# Nanobody mutations at the interface with a PIN domain-containing protein

The target was a PIN domain-containing protein from Gammaproteobacteria.

Target sequence: MISIDTNILVRVLTGDDKEQAAKAKRLFLDEHIYITKTVVLETEWVLRYAYAFSAAAIAGAFVKLLGQQNVTVEDTLHVAEATKLLQKGLDFADALHLICSQNHTFVTLDKKLKTKADNAGLETVRLL

Starting nanobody binder, numbered sequentially along the chain: EVQLVESGGGLVQPGGSLRLSCAASGRIDSDYNMGWFRQAPGQEREFVALIAGWFGITDYSDSAKGRFTISRDNAKNTVYLQMNSLKPEDTGVYFCAAYYGNPDEVDYWGQGTQVTVSS

Predicted starting complex, target first:
């Protein structure tokens, strides 16, 4: 099992740079892949900012990634839940932070985050 | 050396459906990203849908979301656009596009197929 960085994951998801995407695809064909949740987090940002993918497209990509038999993602259930929250309009980083903090009160200065979390039924968020 | 040939356009009533096909010939492989664009008379060509990457990420314009579906058959080197609930504003020439990497730099364009939505 090998662990991959954000660049490899971005290449296989976007097909950007023909040669690098072909190399990344070969790894996914030949190996068992481990992906840290921080690589997933960074990948979301790259897909959104560098490639202008919609939240729906990014969420769809992550669902497909999580469904690969040869892929293991760190904290898979948390990443899956954060992906659902992304589809509901939460920023992915915020969603992942909130999901990973479920056993604690999550304190924020961000009024919009508090509102979105409440609307998504997350009752552990407190506005400071 | 790559040619993209669209088909499936035509005249349809509002609320109807069409399925566009784009067959790629020549040396195109499964690593190409594929997309659909459209152009109404006197307007710039606008993005409609794309399918990209190894896993086939799909994305759509706001006007296409919920009504159109892009899909790919790699065995046939063909991309489809299923268009449902068509409206008069969907009228235009639909172009298939193929590109590596950056979606701002289309490598190949098809000749286009006319879609007309009229009562």
């Amino acid at each position: 099992m090998i662990s991959i960085d954000t660049n490899i994951l971005v290449r296989v998801l976007t097909g950007d740079d023909k040669e690098q995407a072909a190399k990344a695809k070969r790894l996914f064909l030949d190996e068992h892949i481990y992906i840290t949740k921080t690589v997933v987090l960074e990948t979301e940002w790259v897909l959104r900012y560098a490639y202008a993918f919609s939240a729906a497209a990014i969420a769809g990509a992550f669902v497909k990634l999580l469904g690969q038999q040869n892929v293991t993602v760190e904290d898979t259930l948390h990443v899956a839940e954060a992906t659902k929250l992304l589809q509901k309009g939460l920023d992915f980083a915020d969603a992942l932070h909130l999901i990973c903090s479920q056993n604690h009160t999550f304190v924020t200065l961000d009024k919009k985050l508090k509102t979105k979390a409440d609307n998504a039924g997350l009752e552990t968020v407190r506005l400071l | 050396e790559v040619q993209l040939v669209e088909s499936g356009g035509g005249l349809v009533q509002p609320g109807g459906s069409l399925r566009l096909s784009c067959a790629a010939s020549g040396r195109i492989d499964s690593d190409y990203n594929m997309g659909w664009f459209r152009q109404a008379p006197g307007q710039e060509r606008e993005f409609v849908a794309l399918i990209a990457g190894w896993f086939g990420i799909t994305d759509y314009s706001d006007s296409a979301k919920g009504r159109f579906t892009i899909s790919r058959d790699n065995a046939k080197n063909t991309v489809y656009l299923q268009m449902n609930s068509l409206k008069p504003e969907d009228t235009g020439v639909y172009f298939c596009a193929a590109y590596y990497g950056n979606p701002d730099e289309v490598d190949y364009w098809g000749q286009g197929t006319q879609v007309t939505v009229s009562s």

All structures and binding outcomes here were predicted by computation, and none was measured.

## Trial 1: Ser30Glu/Gly56Ser/Gly101Arg

Computed against the starting design, Ser30Glu/Gly56Ser/Gly101Arg was negative for binding. In the binder's CDR1, Glu30 replaced a hydrogen bond to target Lys25 with a salt bridge. In CDR2, Ser56 retained a backbone hydrogen bond to target Lys64. In CDR3, where glycine had only grazed the target, Arg101 formed a salt bridge with target Asp16. These complementary charges did not explain the decline, and the starting sequence remained the working design.

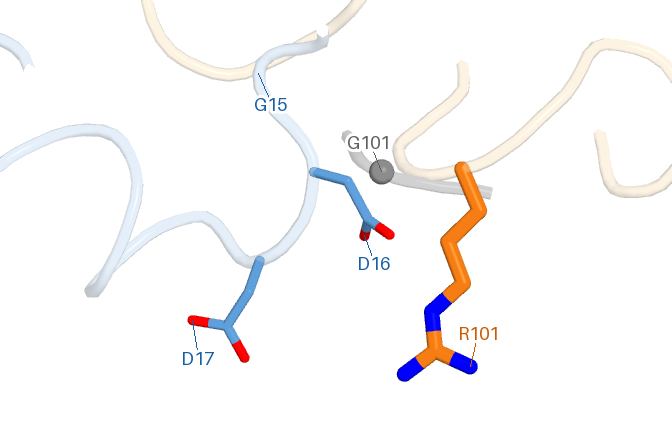
Gly101Arg beside target Gly15, Asp16 and Asp17, with the old side chain gray, the new one orange and target residues blue. Throughout, dashed lines are the polar contacts of just the one model drawn; the text follows the consensus of the predictions, so the two can differ.

## Trial 2: Asp59Leu

There was reason to expect that Asp59Leu would make binding much weaker. Binder Asp59, in CDR2, had hydrogen-bonded to target Ser54, including its backbone, and rested against target Phe53 and Ala57. Leucine's side chain cannot form hydrogen bonds, which probably explained why no reliable complex emerged. The mutation was discarded.

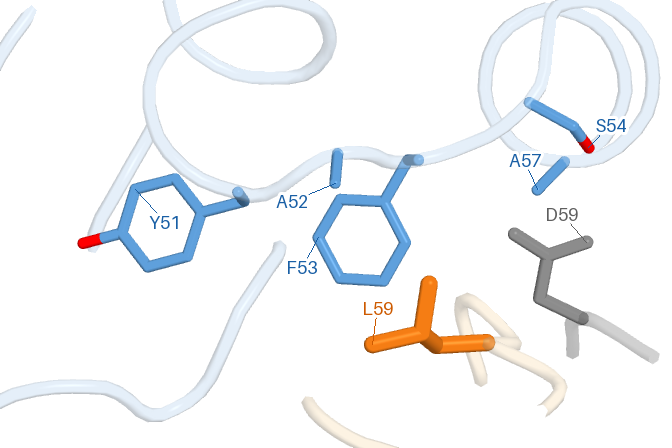
Asp59Leu with target Phe53, Ser54 and Ala57.

## Trial 3: Gly53Leu/Asp59Asn/Gly101Tyr

Gly53Leu/Asp59Asn/Gly101Tyr probably left the binder holding the target far less tightly, and it could not be placed with confidence. Leucine added bulk where binder Gly53 had skirted target residues 12–15, asparagine removed the charge facing target Ser54, and tyrosine introduced a ring near target Asp16. Any of these could have been responsible, and none was kept.

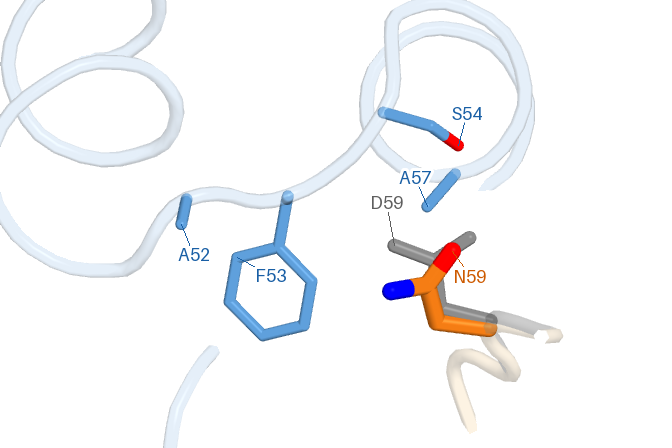
Asp59Asn near target Phe53, Ser54 and Ala57, with the variant laid onto the earlier design's pose.

## Trial 4: Phe55Leu

The Phe55Leu variant was predicted to associate with the target more readily than the working design. In the binder's CDR2, leucine preserved the packing against target Leu13, Lys64, Leu65 and Gln68 and the backbone hydrogen bond to Lys64, but no longer reached Val12 or Phe28. A smaller hydrophobic side chain may have fitted more comfortably between these helical residues, despite touching less of the target. This variant became the working design.

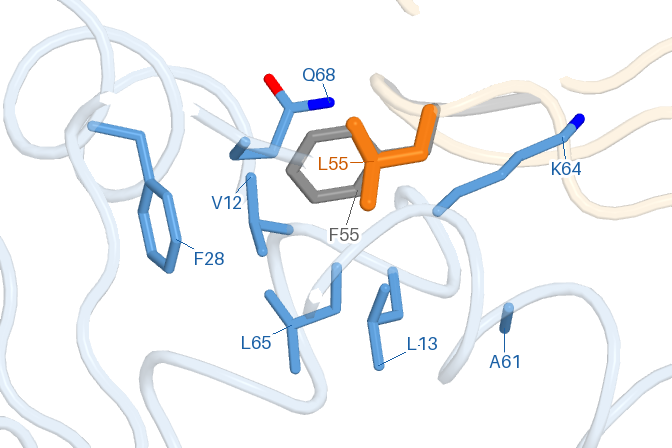
Phe55Leu among target Val12, Leu13, Phe28, Lys64, Leu65 and Gln68.

## Trial 5: Ala52Trp

The binder with Ala52Trp was a far weaker predicted hit than the working design. Tryptophan pressed against target Thr14, Tyr51 and Phe53, where the CDR2 alanine had made only glancing contact. However, binder Leu50 lost target Phe53, binder Leu55 lost target Leu13, and binder Trp54 lost its backbone hydrogen bond to target Val12. The large ring apparently wedged the loop out of position, and it was rejected.

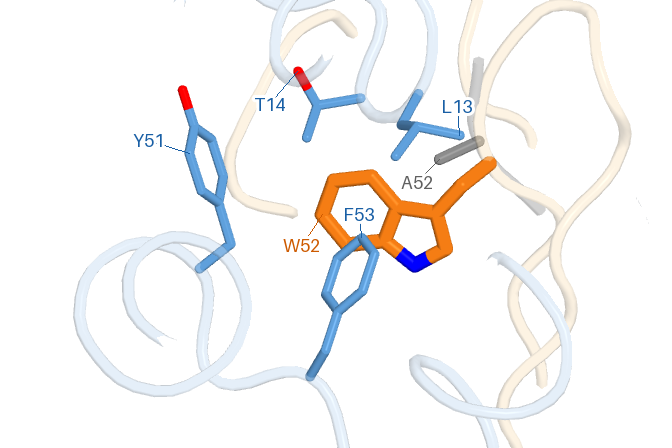
Ala52Trp with target Leu13, Thr14, Tyr51 and Phe53.

## Trial 6: Asn33Arg/Ala52Gly/Tyr100Trp

For binding to the target, Asn33Arg/Ala52Gly/Tyr100Trp was a probable severe impairment. Binder Asn33 had hydrogen-bonded to the backbone of target Thr14, and binder Tyr100 had lain against target Lys18. Both were enlarged, while glycine removed the methyl group at binder position 52. Without a trustworthy model of the complex, their effects could not be separated. The working design was unchanged.

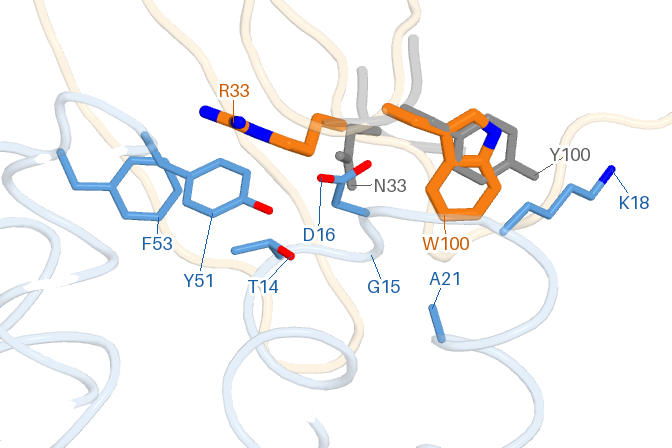
Asn33Arg and Tyr100Trp near target Thr14, Gly15, Asp16 and Lys18.

## Trial 7: Gly56Arg/Asn102Thr

Compared with the working design, Gly56Arg/Asn102Thr was computed to be positive for binding. Binder Arg56 kept glycine's backbone hydrogen bond to target Lys64 and added no clear contact. In CDR3, Thr102 settled against target Tyr51, which asparagine had only brushed. Threonine's methyl group plausibly suited the aromatic ring, although neither mutation was tested alone. Both were carried forward.

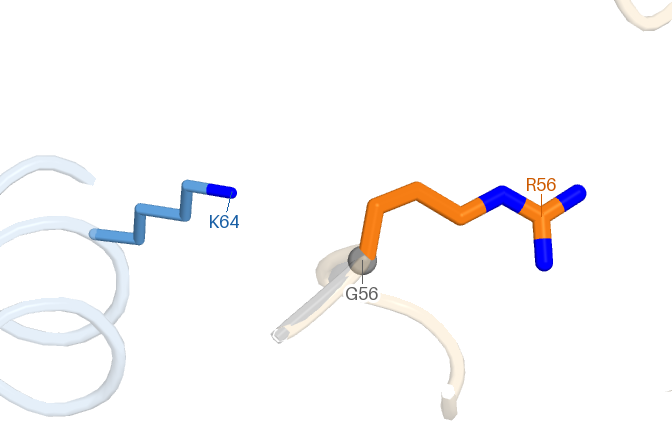
Gly56Arg beside target Lys64.

## Trial 8: Asp31Tyr/Trp54Glu/Thr58Tyr

Asp31Tyr/Trp54Glu/Thr58Tyr was expected to weaken binding greatly, and no convincing bound arrangement was found. Tyrosine at binder position 31 removed the charge that had paired with target Lys25. Glutamate put a charge where binder Trp54 had by now been covering target Val12, Lys25, Phe28, Leu29 and Gln68, a largely hydrophobic patch. Either seemed costly, while binder Thr58 had scarcely touched target Ala57. All were set aside.

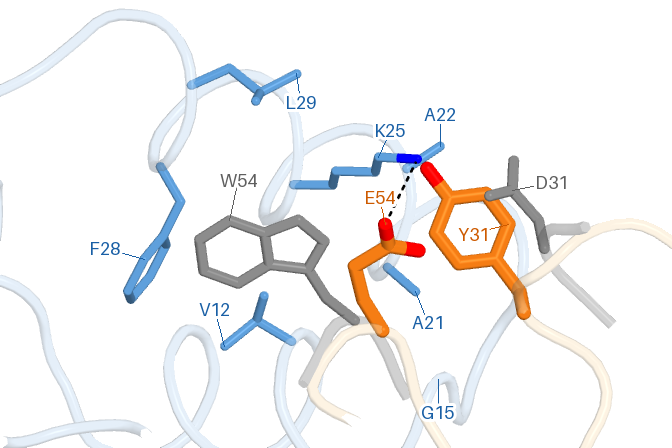
Trp54Glu and Asp31Tyr with target Val12, Lys25, Phe28 and Leu29.

## Trial 9: Ala52Phe/Thr102Leu

Probably, Ala52Phe/Thr102Leu left the binder gripping the target less tightly. Binder Leu102 still met target Tyr51, and binder Phe52 gained contact with target Thr14 and Phe53. Meanwhile, binder Leu50 and Ile57 lost target Phe53, and binder Leu55 lost target Leu13. The resemblance to Ala52Trp suggested crowding by the ring, though Leu102 could have contributed. The pair was not retained.

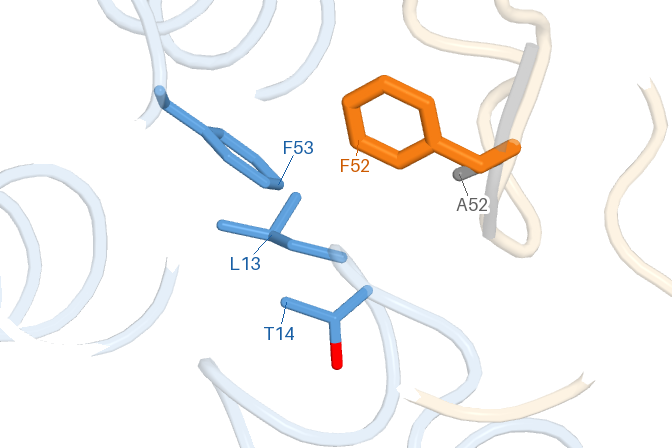
Ala52Phe with target Leu13, Thr14 and Phe53.

## Trial 10: Asn33Thr

As modelled, the Asn33Thr variant associated less readily than the working design. The CDR1 asparagine had hydrogen-bonded to the backbone of target Thr14, whereas threonine made only marginal contact. Its shorter side chain presumably could not bring a polar group within reach, so Asn33 stayed.

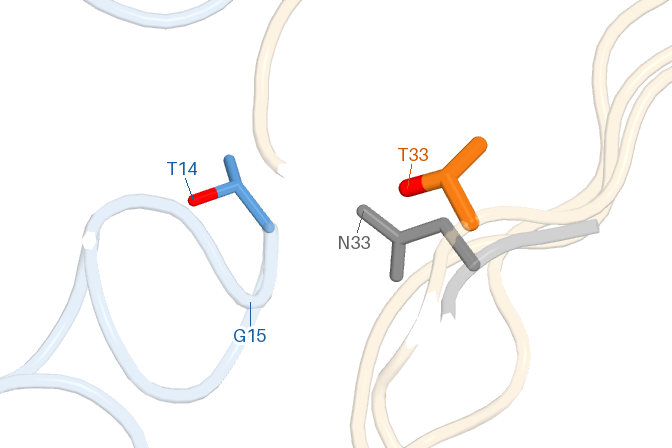
Asn33Thr beside target Thr14 and Gly15.

## Trial 11: Gly53Phe/Tyr100Ser

The binder carrying Gly53Phe/Tyr100Ser was predicted to be a much weaker hit, with no dependable placement on the target. Phenylalanine demanded room where binder Gly53 had passed target residues 12–15, and serine removed the binder ring that had rested on target Lys18. Crowding, lost packing or both might have been the cause. Neither mutation was kept.

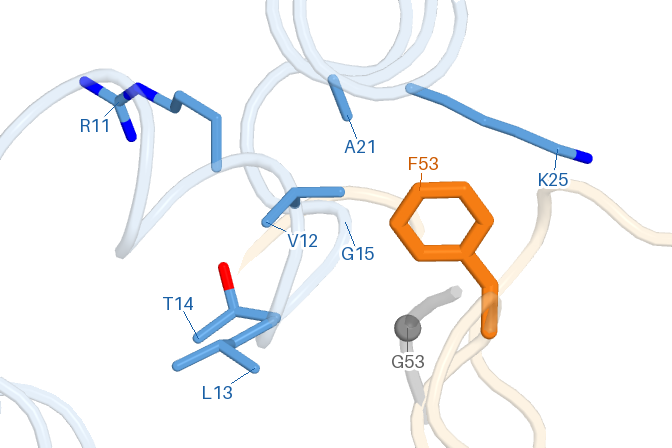
Gly53Phe near target Val12, Leu13, Thr14 and Gly15.

## Trial 12: Trp54Leu/Tyr100Pro

Trp54Leu/Tyr100Pro was a probable impairment to target binding. Binder Leu54 maintained the backbone hydrogen bond to target Val12 and the packing on Val12, Lys25, Phe28 and Leu29, but lost Gln68. Binder Pro100 gave up target Lys18 and only skimmed Gly15 and Asp16. Leucine thus seemed able to do much of tryptophan's hydrophobic work, though the cost could not be assigned to either mutation. The working design stood.

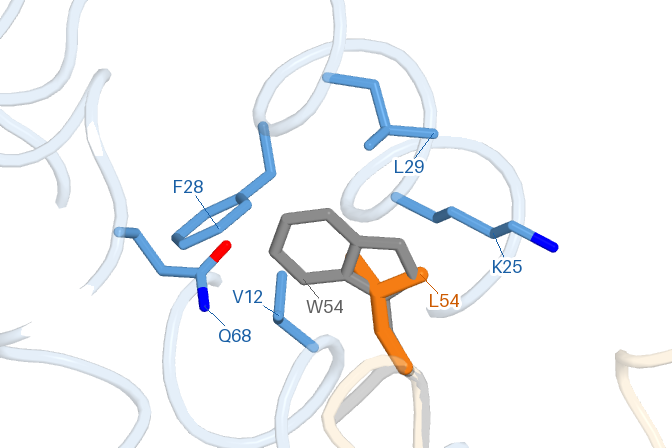
Trp54Leu with target Val12, Lys25, Phe28, Leu29 and Gln68.

## Trial 13: Leu50Ala

Computed against the working design, Leu50Ala was strongly negative for binding. Leucine, at the start of the binder's CDR2, had leaned on target Phe53. Alanine made no lasting contact, and binder Ile57 lost Phe53 as well. Shortening the side chain probably left that aromatic ring poorly covered, and Leu50 was retained.

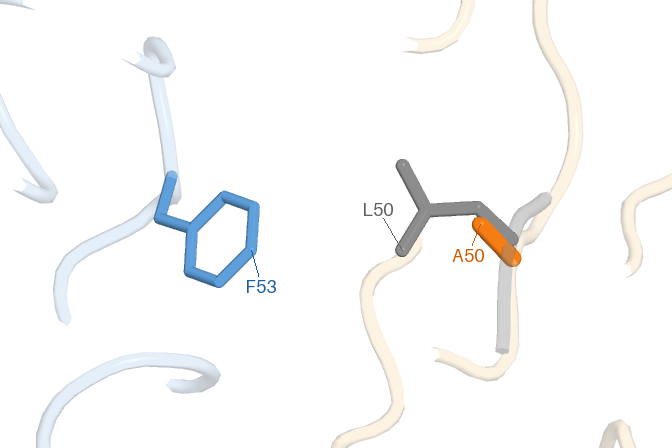
Leu50Ala beside target Phe53.

## Trial 14: Gly53Gln

There were grounds to expect much weaker binding from Gly53Gln, which yielded no credible complex. Binder Gly53 had only lightly touched target Val12, Leu13, Thr14 and Gly15, yet replacing it alone was enough. Together with the leucine and phenylalanine variants, this suggested that the loop had little room for a side chain or needed glycine's backbone flexibility. Glycine stayed.

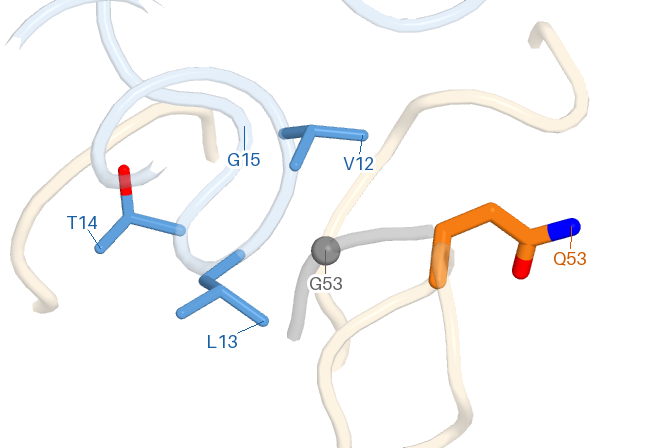
Gly53Gln with target Val12, Leu13, Thr14 and Gly15.

## Trial 15: Trp54Arg

Trp54Arg probably left the binder far less tightly bound, and its position on the target was uncertain. Arginine exchanged the binder's broad nonpolar ring for a positive charge near target Val12, Phe28, Leu29 and the similarly charged Lys25. Since the glutamate variant had also lost its modelled fit while the leucine variant had kept one, the patch appeared to prefer hydrophobic side chains. The mutation was dropped.

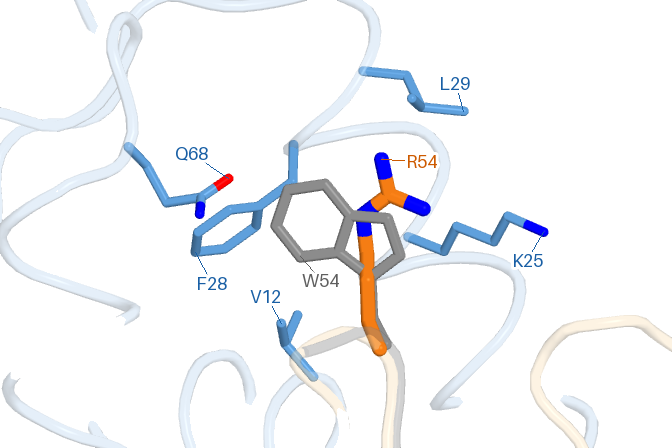
Trp54Arg with target Val12, Lys25, Phe28, Leu29 and Gln68.

## Trial 16: Ile28Val/Ala52Val/Tyr99Phe

The Ile28Val/Ala52Val/Tyr99Phe variant was predicted to associate more readily than the working design. Binder positions 28, in CDR1, and 99, in CDR3, made no consistent target contact before or after. Binder Val52 gained packing against target Phe53, while binder Ile57 relinquished it. Valine may have filled the space without displacing Leu50 and Leu55 of the binder, as the aromatic rings apparently had, but its contribution was not isolated. All three mutations entered the working design.

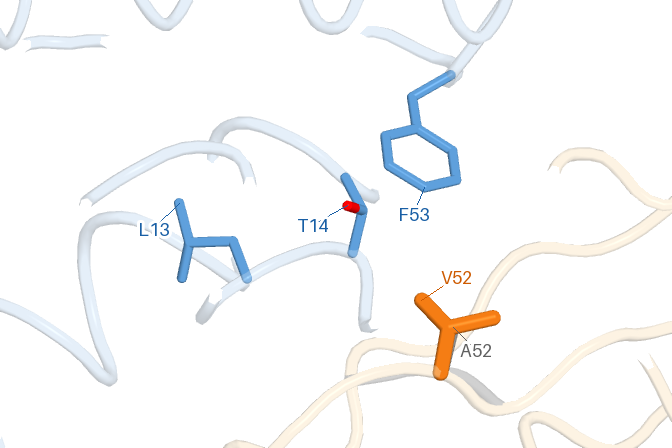
Ala52Val with target Leu13, Thr14 and Phe53.

## Trial 17: Leu55Thr/Asp59Gly

Leu55Thr/Asp59Gly was a probable major impairment, and the binder could not be reliably positioned. Threonine offered less hydrophobic surface than binder Leu55 to target Leu13 and Leu65, while glycine removed the binder carboxylate that had engaged target Ser54. Either loss could have been decisive, and neither mutation was adopted.

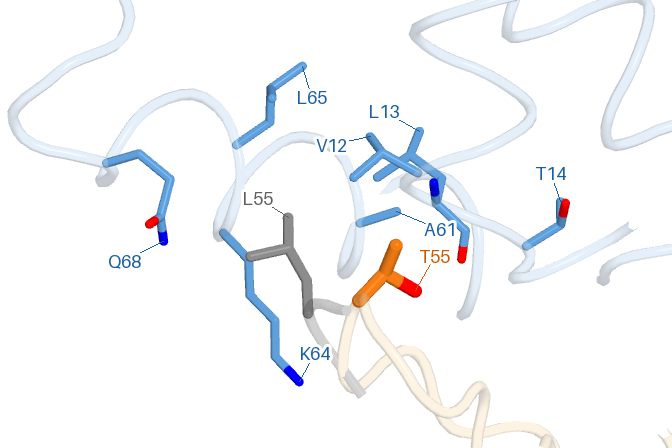
Leu55Thr near target Leu13, Lys64, Leu65 and Gln68, with the variant laid onto the earlier design's pose.

## The final design

The best design came from trial 16 and carried Ile28Val/Ala52Val/Phe55Leu/Gly56Arg/Tyr99Phe/Asn102Thr. It was predicted to bind far better than the starting nanobody, through a confidently modelled interface.

Final sequence: EVQLVESGGGLVQPGGSLRLSCAASGRVDSDYNMGWFRQAPGQEREFVALIVGWLRITDYSDSAKGRFTISRDNAKNTVYLQMNSLKPEDTGVYFCAAFYGTPDEVDYWGQGTQVTVSS

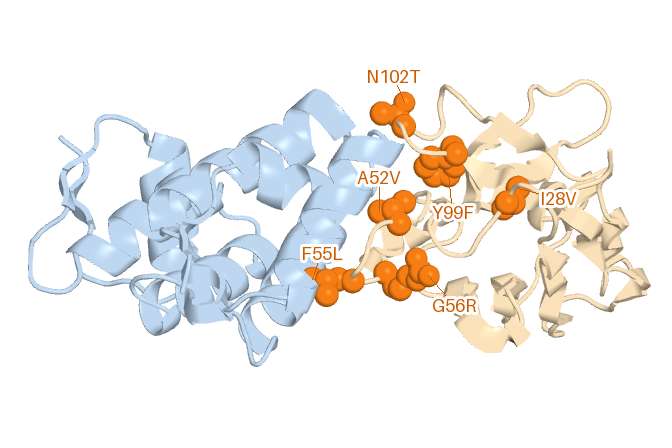
The whole final complex, with the target pale blue, the binder pale orange and side chains that differ from the start as orange spheres.

## What the target wanted from a binder

The predictions favored a closely fitted, largely hydrophobic CDR2. Binder Trp54 covered target Val12, Phe28 and Leu29, Leu55 suited target Leu13 and Leu65 better than phenylalanine, and Ile57 rested on target Ala57 and Ala61. Target Phe53 was best served by binder Leu50 alongside a modest side chain such as valine at position 52. Binder position 53 favored glycine.

Around this core, the predictions favored Asp59 for hydrogen bonding to target Ser54 and Asn33 for reaching the backbone of target Thr14. The best binder also paired Asp31 with target Lys25, Tyr100 with target Lys18, Thr102 with target Tyr51 and the Arg56 backbone with target Lys64, although none of these positions was tested alone.

The changes to avoid in the binder, by these predictions, were aromatic rings at 52, added bulk at 53, charge at 54, shortening at 33 or 50, and loss of the aspartate at 59. New contacts were no guarantee of better predicted binding, especially when they came at the expense of the packing around them.